The target is an inorganic diphosphatase, an enzyme that splits pyrophosphate into phosphate.

Target sequence: MIKNTKEYLNKIVHIEMDRPLGSFHPRYGFRYEINYGFVPNTVSGDGEEIDAYVMGVNEPLEEFDGKCVAIICRSEEDDDKLVVIPEELGDISDEEIIKATYFQEKRYHITINR

Starting minibinder, 91 residues: QNLSEAERYEQQARRYEAEDARIRQQFVRALEAAGGSKARQRAARASKKRRSDRVDAKMLVVIRRYEQLEAKGLAGVSEVIRRYELRLLSR

Computed backbone of the complex, before any changes:
Amino acid sequence: MIKNTKEYLNKIVHIEMDRPLGSFHPRYGFRYEINYGFVPNTVSGDGEEIDAYVMGVNEPLEEFDGKCVAIICRSEEDDDKLVVIPEELGDISDEEIIKATYFQEKRYHITINR
Amino acid sequence: QNLSEAERYEQQARRYEAEDARIRQQFVRALEAAGGSKARQRAARASKKRRSDRVDAKMLVVIRRYEQLEAKGLAGVSEVIRRYELRLLSR
């Protein structure tokens, strides 16, 4: 059941959003500045379903099929996050990923793997 | 016993962290048992969410009280508090 997140690179993945763009974190109240969700029926090393950011879509989503173009890895925990974009967009720069995810990732030491 | 207030909060935090770990283990087992059934997968996810939300709410209270002690200089950095707070930010 546990999956290696690198297996998703360059593949189309299905994401369900539990934190659509514009929603608020239930405990800390910060606003989600992009669509955020998970890959259903996966298990990461921490026992959670694998998280994913959806970028390149400027509207709230309930679900999305897109291309995984990068993996965000946190040095502090085994909680990789997929970066998923519309297939037709092609790619997205590290700088755009860092900027778009800073609202949630600012407290972590992250690397971007491709 | 003569545990400080900070030590009591850390002990309580460890108990909630252990409960959270049990909930996650049970979720993994429920997904395995679902055998590809989407209805059972959704039920497992809903059950895990309800149980995690309850524990997380209790732990948040502990975290905030501990942070108040830190702000007053009455407690040092706690690994369990810091570790769980990062988890809450991701949920």

The site has an acidic side and a largely aromatic one. A target loop carrying Asp46, Gly47, Glu48 and Glu49 meets the binder's first helix and the early part of its second. The target's His25, Arg27, Tyr28, Arg107 and Tyr108 meet later turns of the second helix and the end of the third. All structures here are computed, and every statement about binding rests on a prediction rather than a measurement.

Round 1 makes R24I in the first helix, where the binder's Arg24 hydrogen-bonds to the backbone of target Asp46 and lies against Glu48. Predicted binding is sharply reduced. The variant cannot be placed reliably on the target, plausibly because isoleucine has neither the reach nor the hydrogen-bond donors to engage the acidic loop.

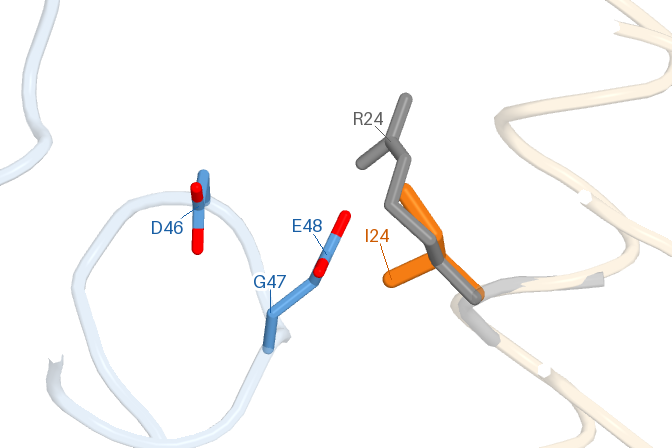
R24I beside target Asp46, Gly47 and Glu48, with the old side chain in gray, the new one in orange and target residues in blue. In every panel, a dashed line is a polar contact in that particular model; the text counts only contacts that most of the models share.

In round 2, L89D replaces a third-helix leucine that rests on target Tyr28 and Arg107 and bonds through its backbone to His25. The variant scores far below the starting design. Aspartate hydrogen-bonds to Tyr28 and Tyr108 and pairs with Arg107, while the binder's Asp53 loses its hold on target Arg27. The new polar contacts apparently cannot repay the lost packing and backbone bond.

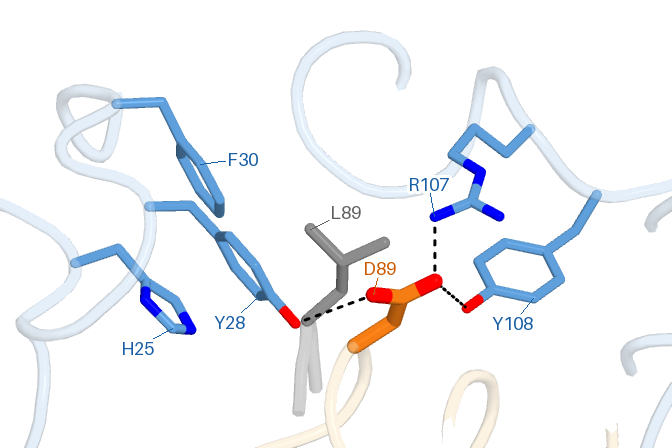
L89D among target His25, Tyr28, Phe30, Arg107 and Tyr108.

The binder's Val28 touches target Val43 and Gly47, and round 3 removes its side chain with V28G. This underperforms in silico. Glycine makes no lasting contact, and although nearby binder residues gain some packing, Arg45 loses its hydrogen bond to target Asn41. Lost nonpolar surface and a more flexible helix may both contribute.

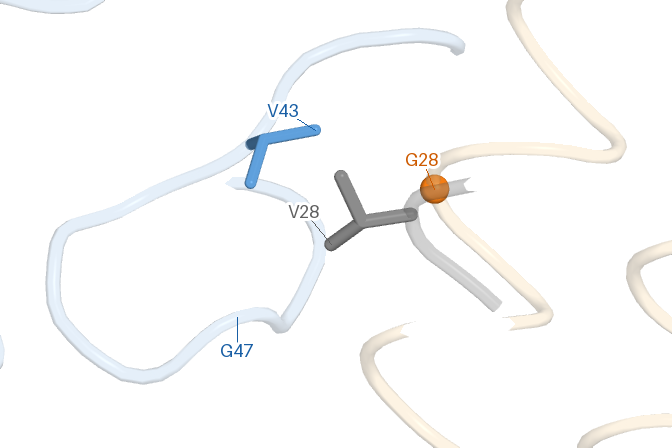
V28G with target Val43 and Gly47.

Round 4 tries Q41T in the second helix, where glutamine both touches and hydrogen-bonds to target Asn41. Predicted binding is essentially unchanged, and the mutation is not kept. Threonine makes the same kinds of contact, suggesting that a smaller polar side chain can serve here.

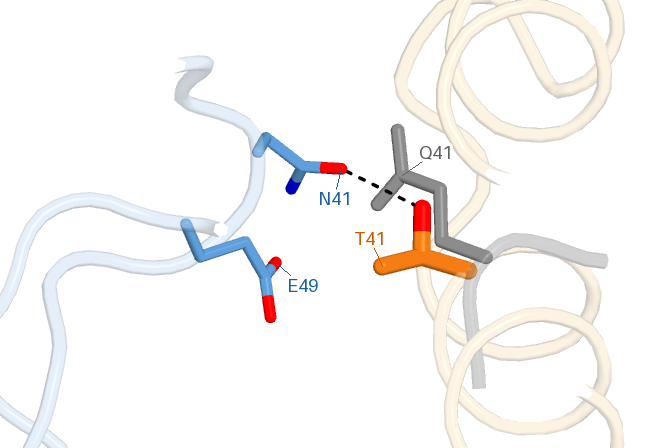
Q41T near target Asn41 and Glu49.

Farther along that helix, Asp56 lies against target Arg27. Round 5 introduces D56L, which is predicted to destabilize the complex severely. No dependable binding arrangement emerges. A purely aliphatic side chain may be a poor partner for the arginine's charged end.

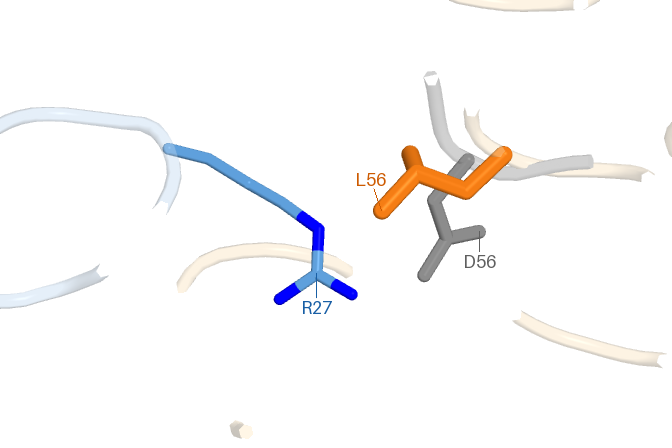
D56L next to target Arg27.

Round 6, F27Y, adds a hydroxyl to the binder's Phe27, whose ring sits against target Glu49. The design scores far below the running best. Its position on the target is uncertain, so the cause can only be guessed: the hydroxyl may lack room or a bonding partner.

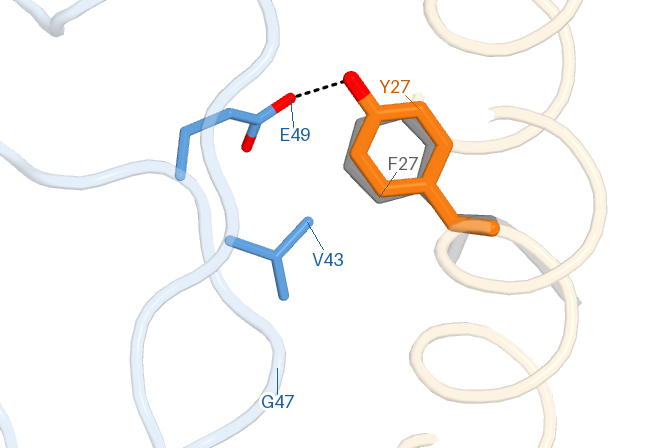
F27Y with target Val43, Gly47 and Glu49.

The binder ends in Arg91, which forms a salt bridge with target Glu48 and a backbone hydrogen bond with Arg19. With R91V in round 7, predicted binding is greatly reduced. Valine retains neither interaction, and its backbone bonds to target Tyr32 instead. Losing a positive charge beside the acidic loop is the likely cost.

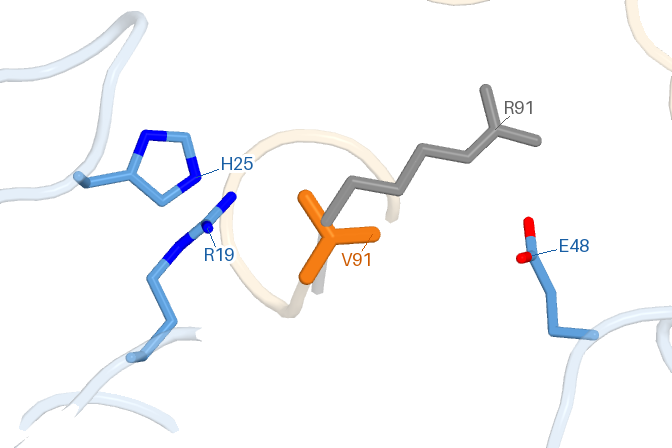
R91V near target Arg19, His25 and Glu48.

Round 8 brings L31R to the first helix, where leucine only grazes target Met1, Asn41, Thr42 and Val43. The variant outperforms the starting design in silico and becomes the running best. Arg31 hydrogen-bonds to the backbone of target Thr42, Gly47 and Glu48 and lies along Glu49. Its long side chain, tipped with donors suited to backbone carbonyls, seems to turn a loose approach into an anchor, outweighing some packing lost elsewhere.

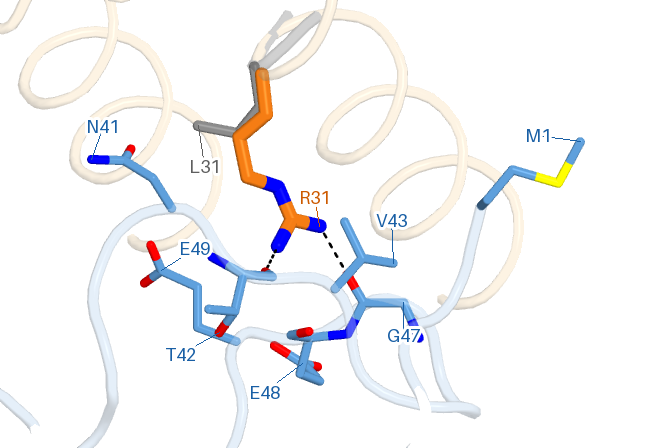
L31R with target residues including Thr42, Gly47, Glu48 and Glu49.

Round 9 exchanges that loop-bonded arginine for tyrosine, R31Y. The result falls far below the running best, with no trustworthy placement. A rigid ring with a single hydroxyl probably cannot reproduce arginine's spread of hydrogen bonds, and Arg31 stays.

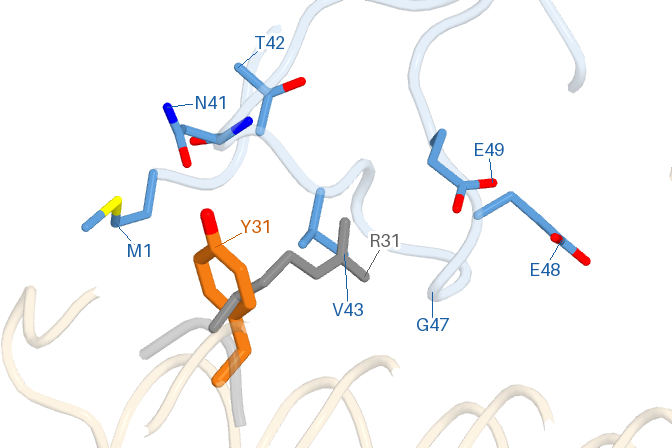
R31Y with target residues including Thr42, Val43, Gly47 and Glu48.

In round 10, E70Q neutralizes a second-helix glutamate that has no persistent contact with the target. It scores about level with the running best and is not carried forward. Glutamine also stays out of the interface, which likely explains the indifference.

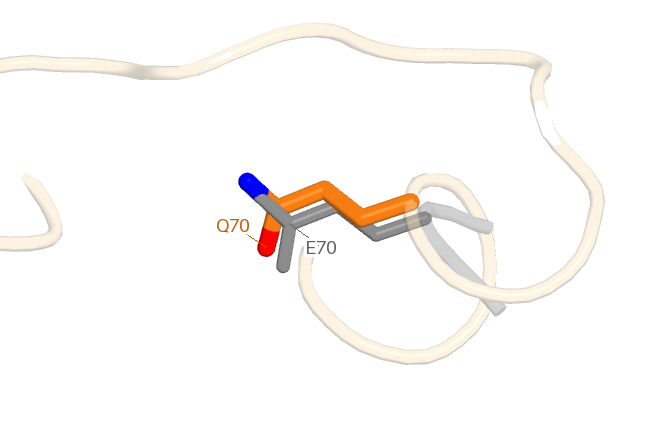
E70Q, with no target residue near enough to be drawn.

The binder's Leu88 nestles against target Arg27 and Tyr28, its backbone bonded to His25. Round 11 enlarges it with L88W, and predicted binding drops steeply. The modelled complex is too uncertain to show new contacts, but the indole may be too bulky for the space leucine fills.

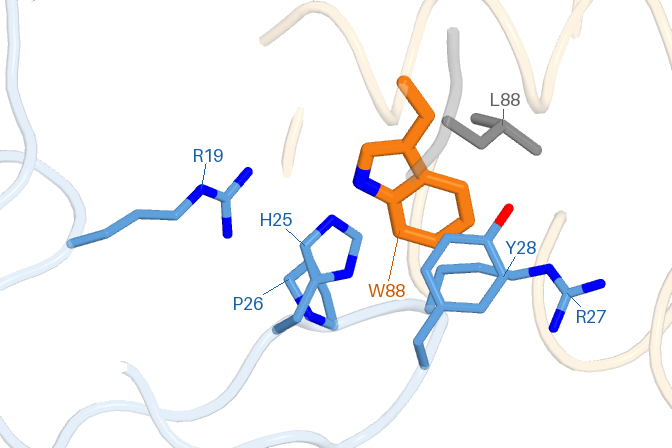
L88W among target Arg19, His25, Pro26, Arg27 and Tyr28.

Round 12 tests R91T at the terminal arginine, which now pairs with target Glu48 and makes backbone bonds to Arg19, His25 and Arg27. The variant underperforms badly in silico and finds no well-defined position. Polar threonine fares poorly just as valine did, which points to a need for charge, length or both.

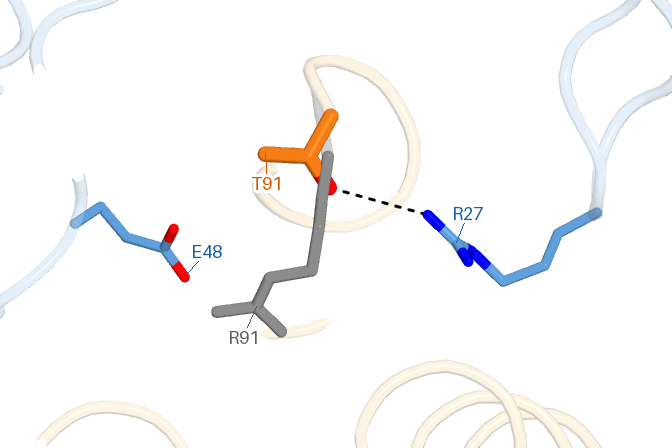
R91T beside target Arg27 and Glu48.

In the second helix, Arg45 leans on target Phe38 and Glu49 and forms a salt bridge with the latter. R45N, in round 13, is predicted to destabilize the complex strongly. No reliable structure results; the short, neutral asparagine presumably replaces neither the packing nor the ion pair.

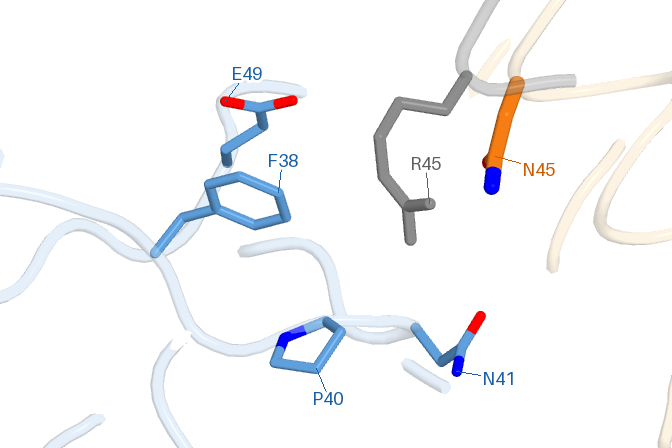
R45N with target Phe38, Pro40, Asn41 and Glu49.

Round 14 applies E85Q to a third-helix glutamate that just brushes target Tyr28. Predicted binding holds about steady, and Glu85 is retained. Glutamine is equally peripheral, so charge seems to matter little here, although the binder's Leu86 shifts its packing from target Arg107 to Tyr108.

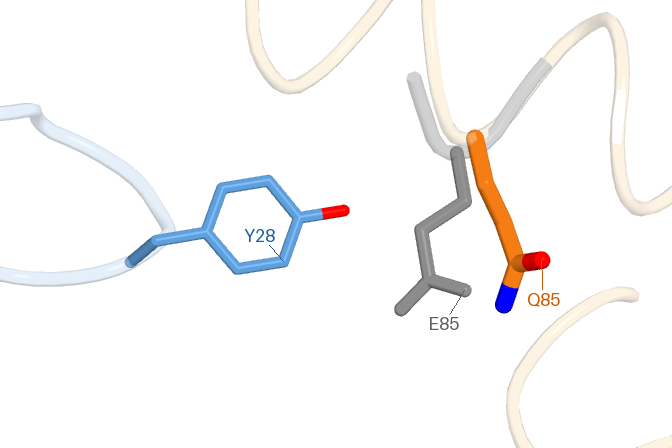
E85Q near target Tyr28.

Round 15 makes L89P, at the leucine that contacts target Tyr28 and Arg107 and bonds through its backbone to His25. It scores far below the running best and yields no convincing complex. Proline lacks an amide hydrogen and tends to distort helices. Together with the aspartate result, this suggests that both leucine's nonpolar bulk and its backbone geometry matter.

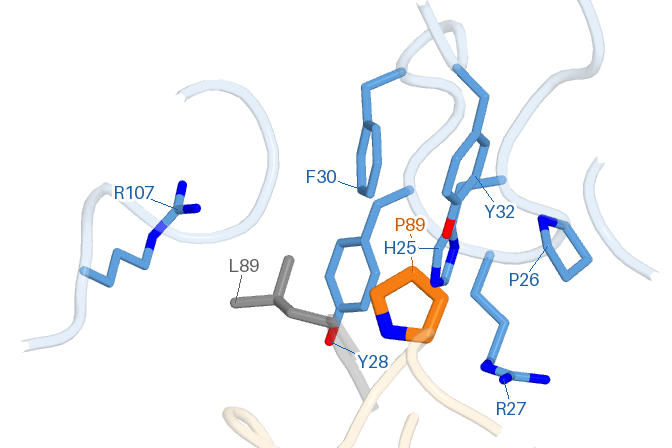
L89P laid onto the earlier design's pose, with target residues including His25, Tyr28 and Arg107.

Round 16 places D56Y in the second helix, where aspartate now makes only glancing contact with target Arg27. Predicted binding is improved, and this design, which also carries Arg31, becomes the running best. Tyr56 packs against Arg27. Elsewhere, the binder's Arg87 gains a salt bridge to target Glu48 and Arg91 settles against that glutamate, though binder Asp20 brings a like charge close to it. A flat, polarizable ring may suit the guanidinium group in a way leucine does not, but leucine was tried before Arg31 was present, so the comparison is imperfect.

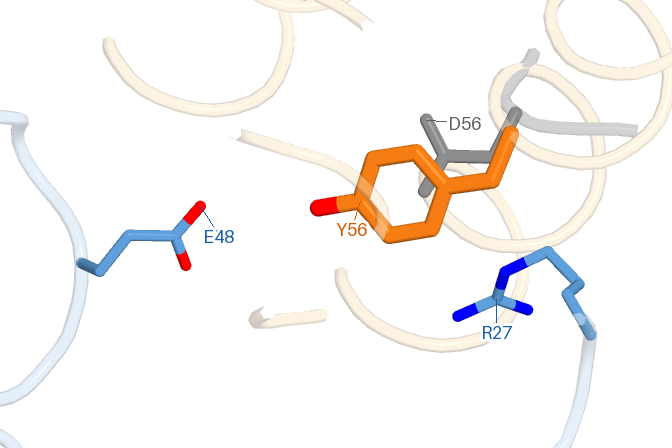
D56Y with target Arg27 and Glu48.

In round 17, L88V shortens the leucine that touches target Tyr28 and makes a backbone bond to His25. The variant underperforms the running best in silico. Valine still reaches Tyr28, but the His25 bond disappears and the binder's Lys49 comes near the similarly charged target Arg19. Since tryptophan also scored lower, the position appears to favor leucine's particular size and shape.

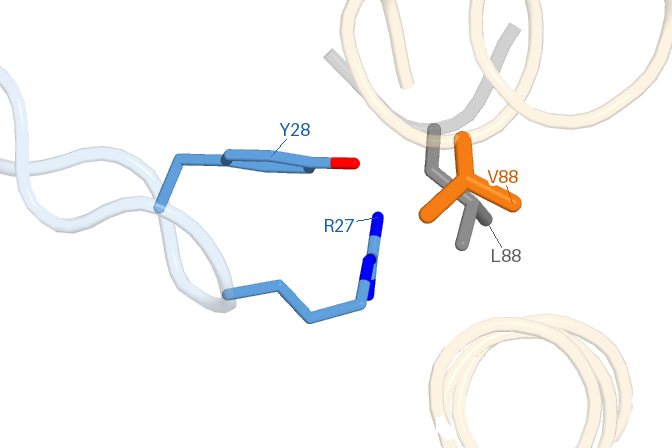
L88V beside target Arg27 and Tyr28.

The binder's Asp53, in the second helix, forms a salt bridge with target Arg27. Round 18 changes it with D53Y, and predicted binding is much reduced. No credible docking geometry remains. Arg27 accepts a ring at binder position 56 but seems to need a countercharge at position 53.

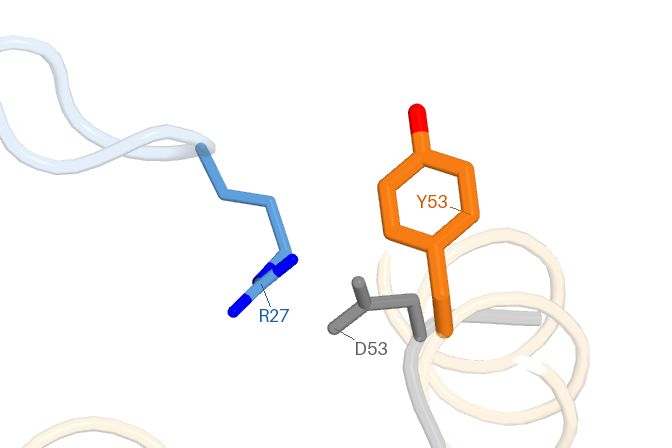
D53Y laid onto the earlier design's pose, next to target Arg27.

The best design overall is L31R/D56Y. It scores far above the starting design, and its interface is predicted with confidence.

Final sequence: QNLSEAERYEQQARRYEAEDARIRQQFVRAREAAGGSKARQRAARASKKRRSDRVYAKMLVVIRRYEQLEAKGLAGVSEVIRRYELRLLSR

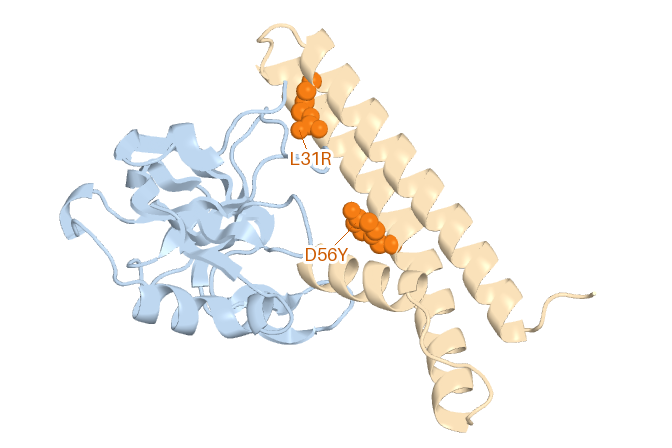
The whole final complex, with the target in pale blue, the binder in pale orange and the side chains changed by L31R/D56Y as orange spheres.

The predictions favor a binder that meets the target's acidic loop with long, positively charged side chains. Binder Arg24 and Arg31 donate hydrogen bonds to the loop's backbone, and Arg45 pairs with target Glu49. In the final model the terminal Arg91 forms salt bridges with target Asp46, Glu48, Asp51 and Asp79. The binder's Lys48 and Arg87 add further ion pairs, though neither was varied. Beside these charges, binder Phe27 and Val28 supply nonpolar packing that is best left intact.

On the other side of the site, the models favor flanking target Arg27 with a carboxylate at binder position 53 and a tyrosine at 56. Leucines at 88 and 89 cover target Tyr28 while their backbones bond to His25. Position 41 tolerates threonine, and positions 70 and 85 tolerate glutamine, without predicted gain. The changes to avoid are neutral replacements for the anchoring arginines, a hydroxyl on the ring at 27, glycine at 28, tyrosine at 53, leucine at 56, and changes of size, charge or backbone geometry in the leucine pair.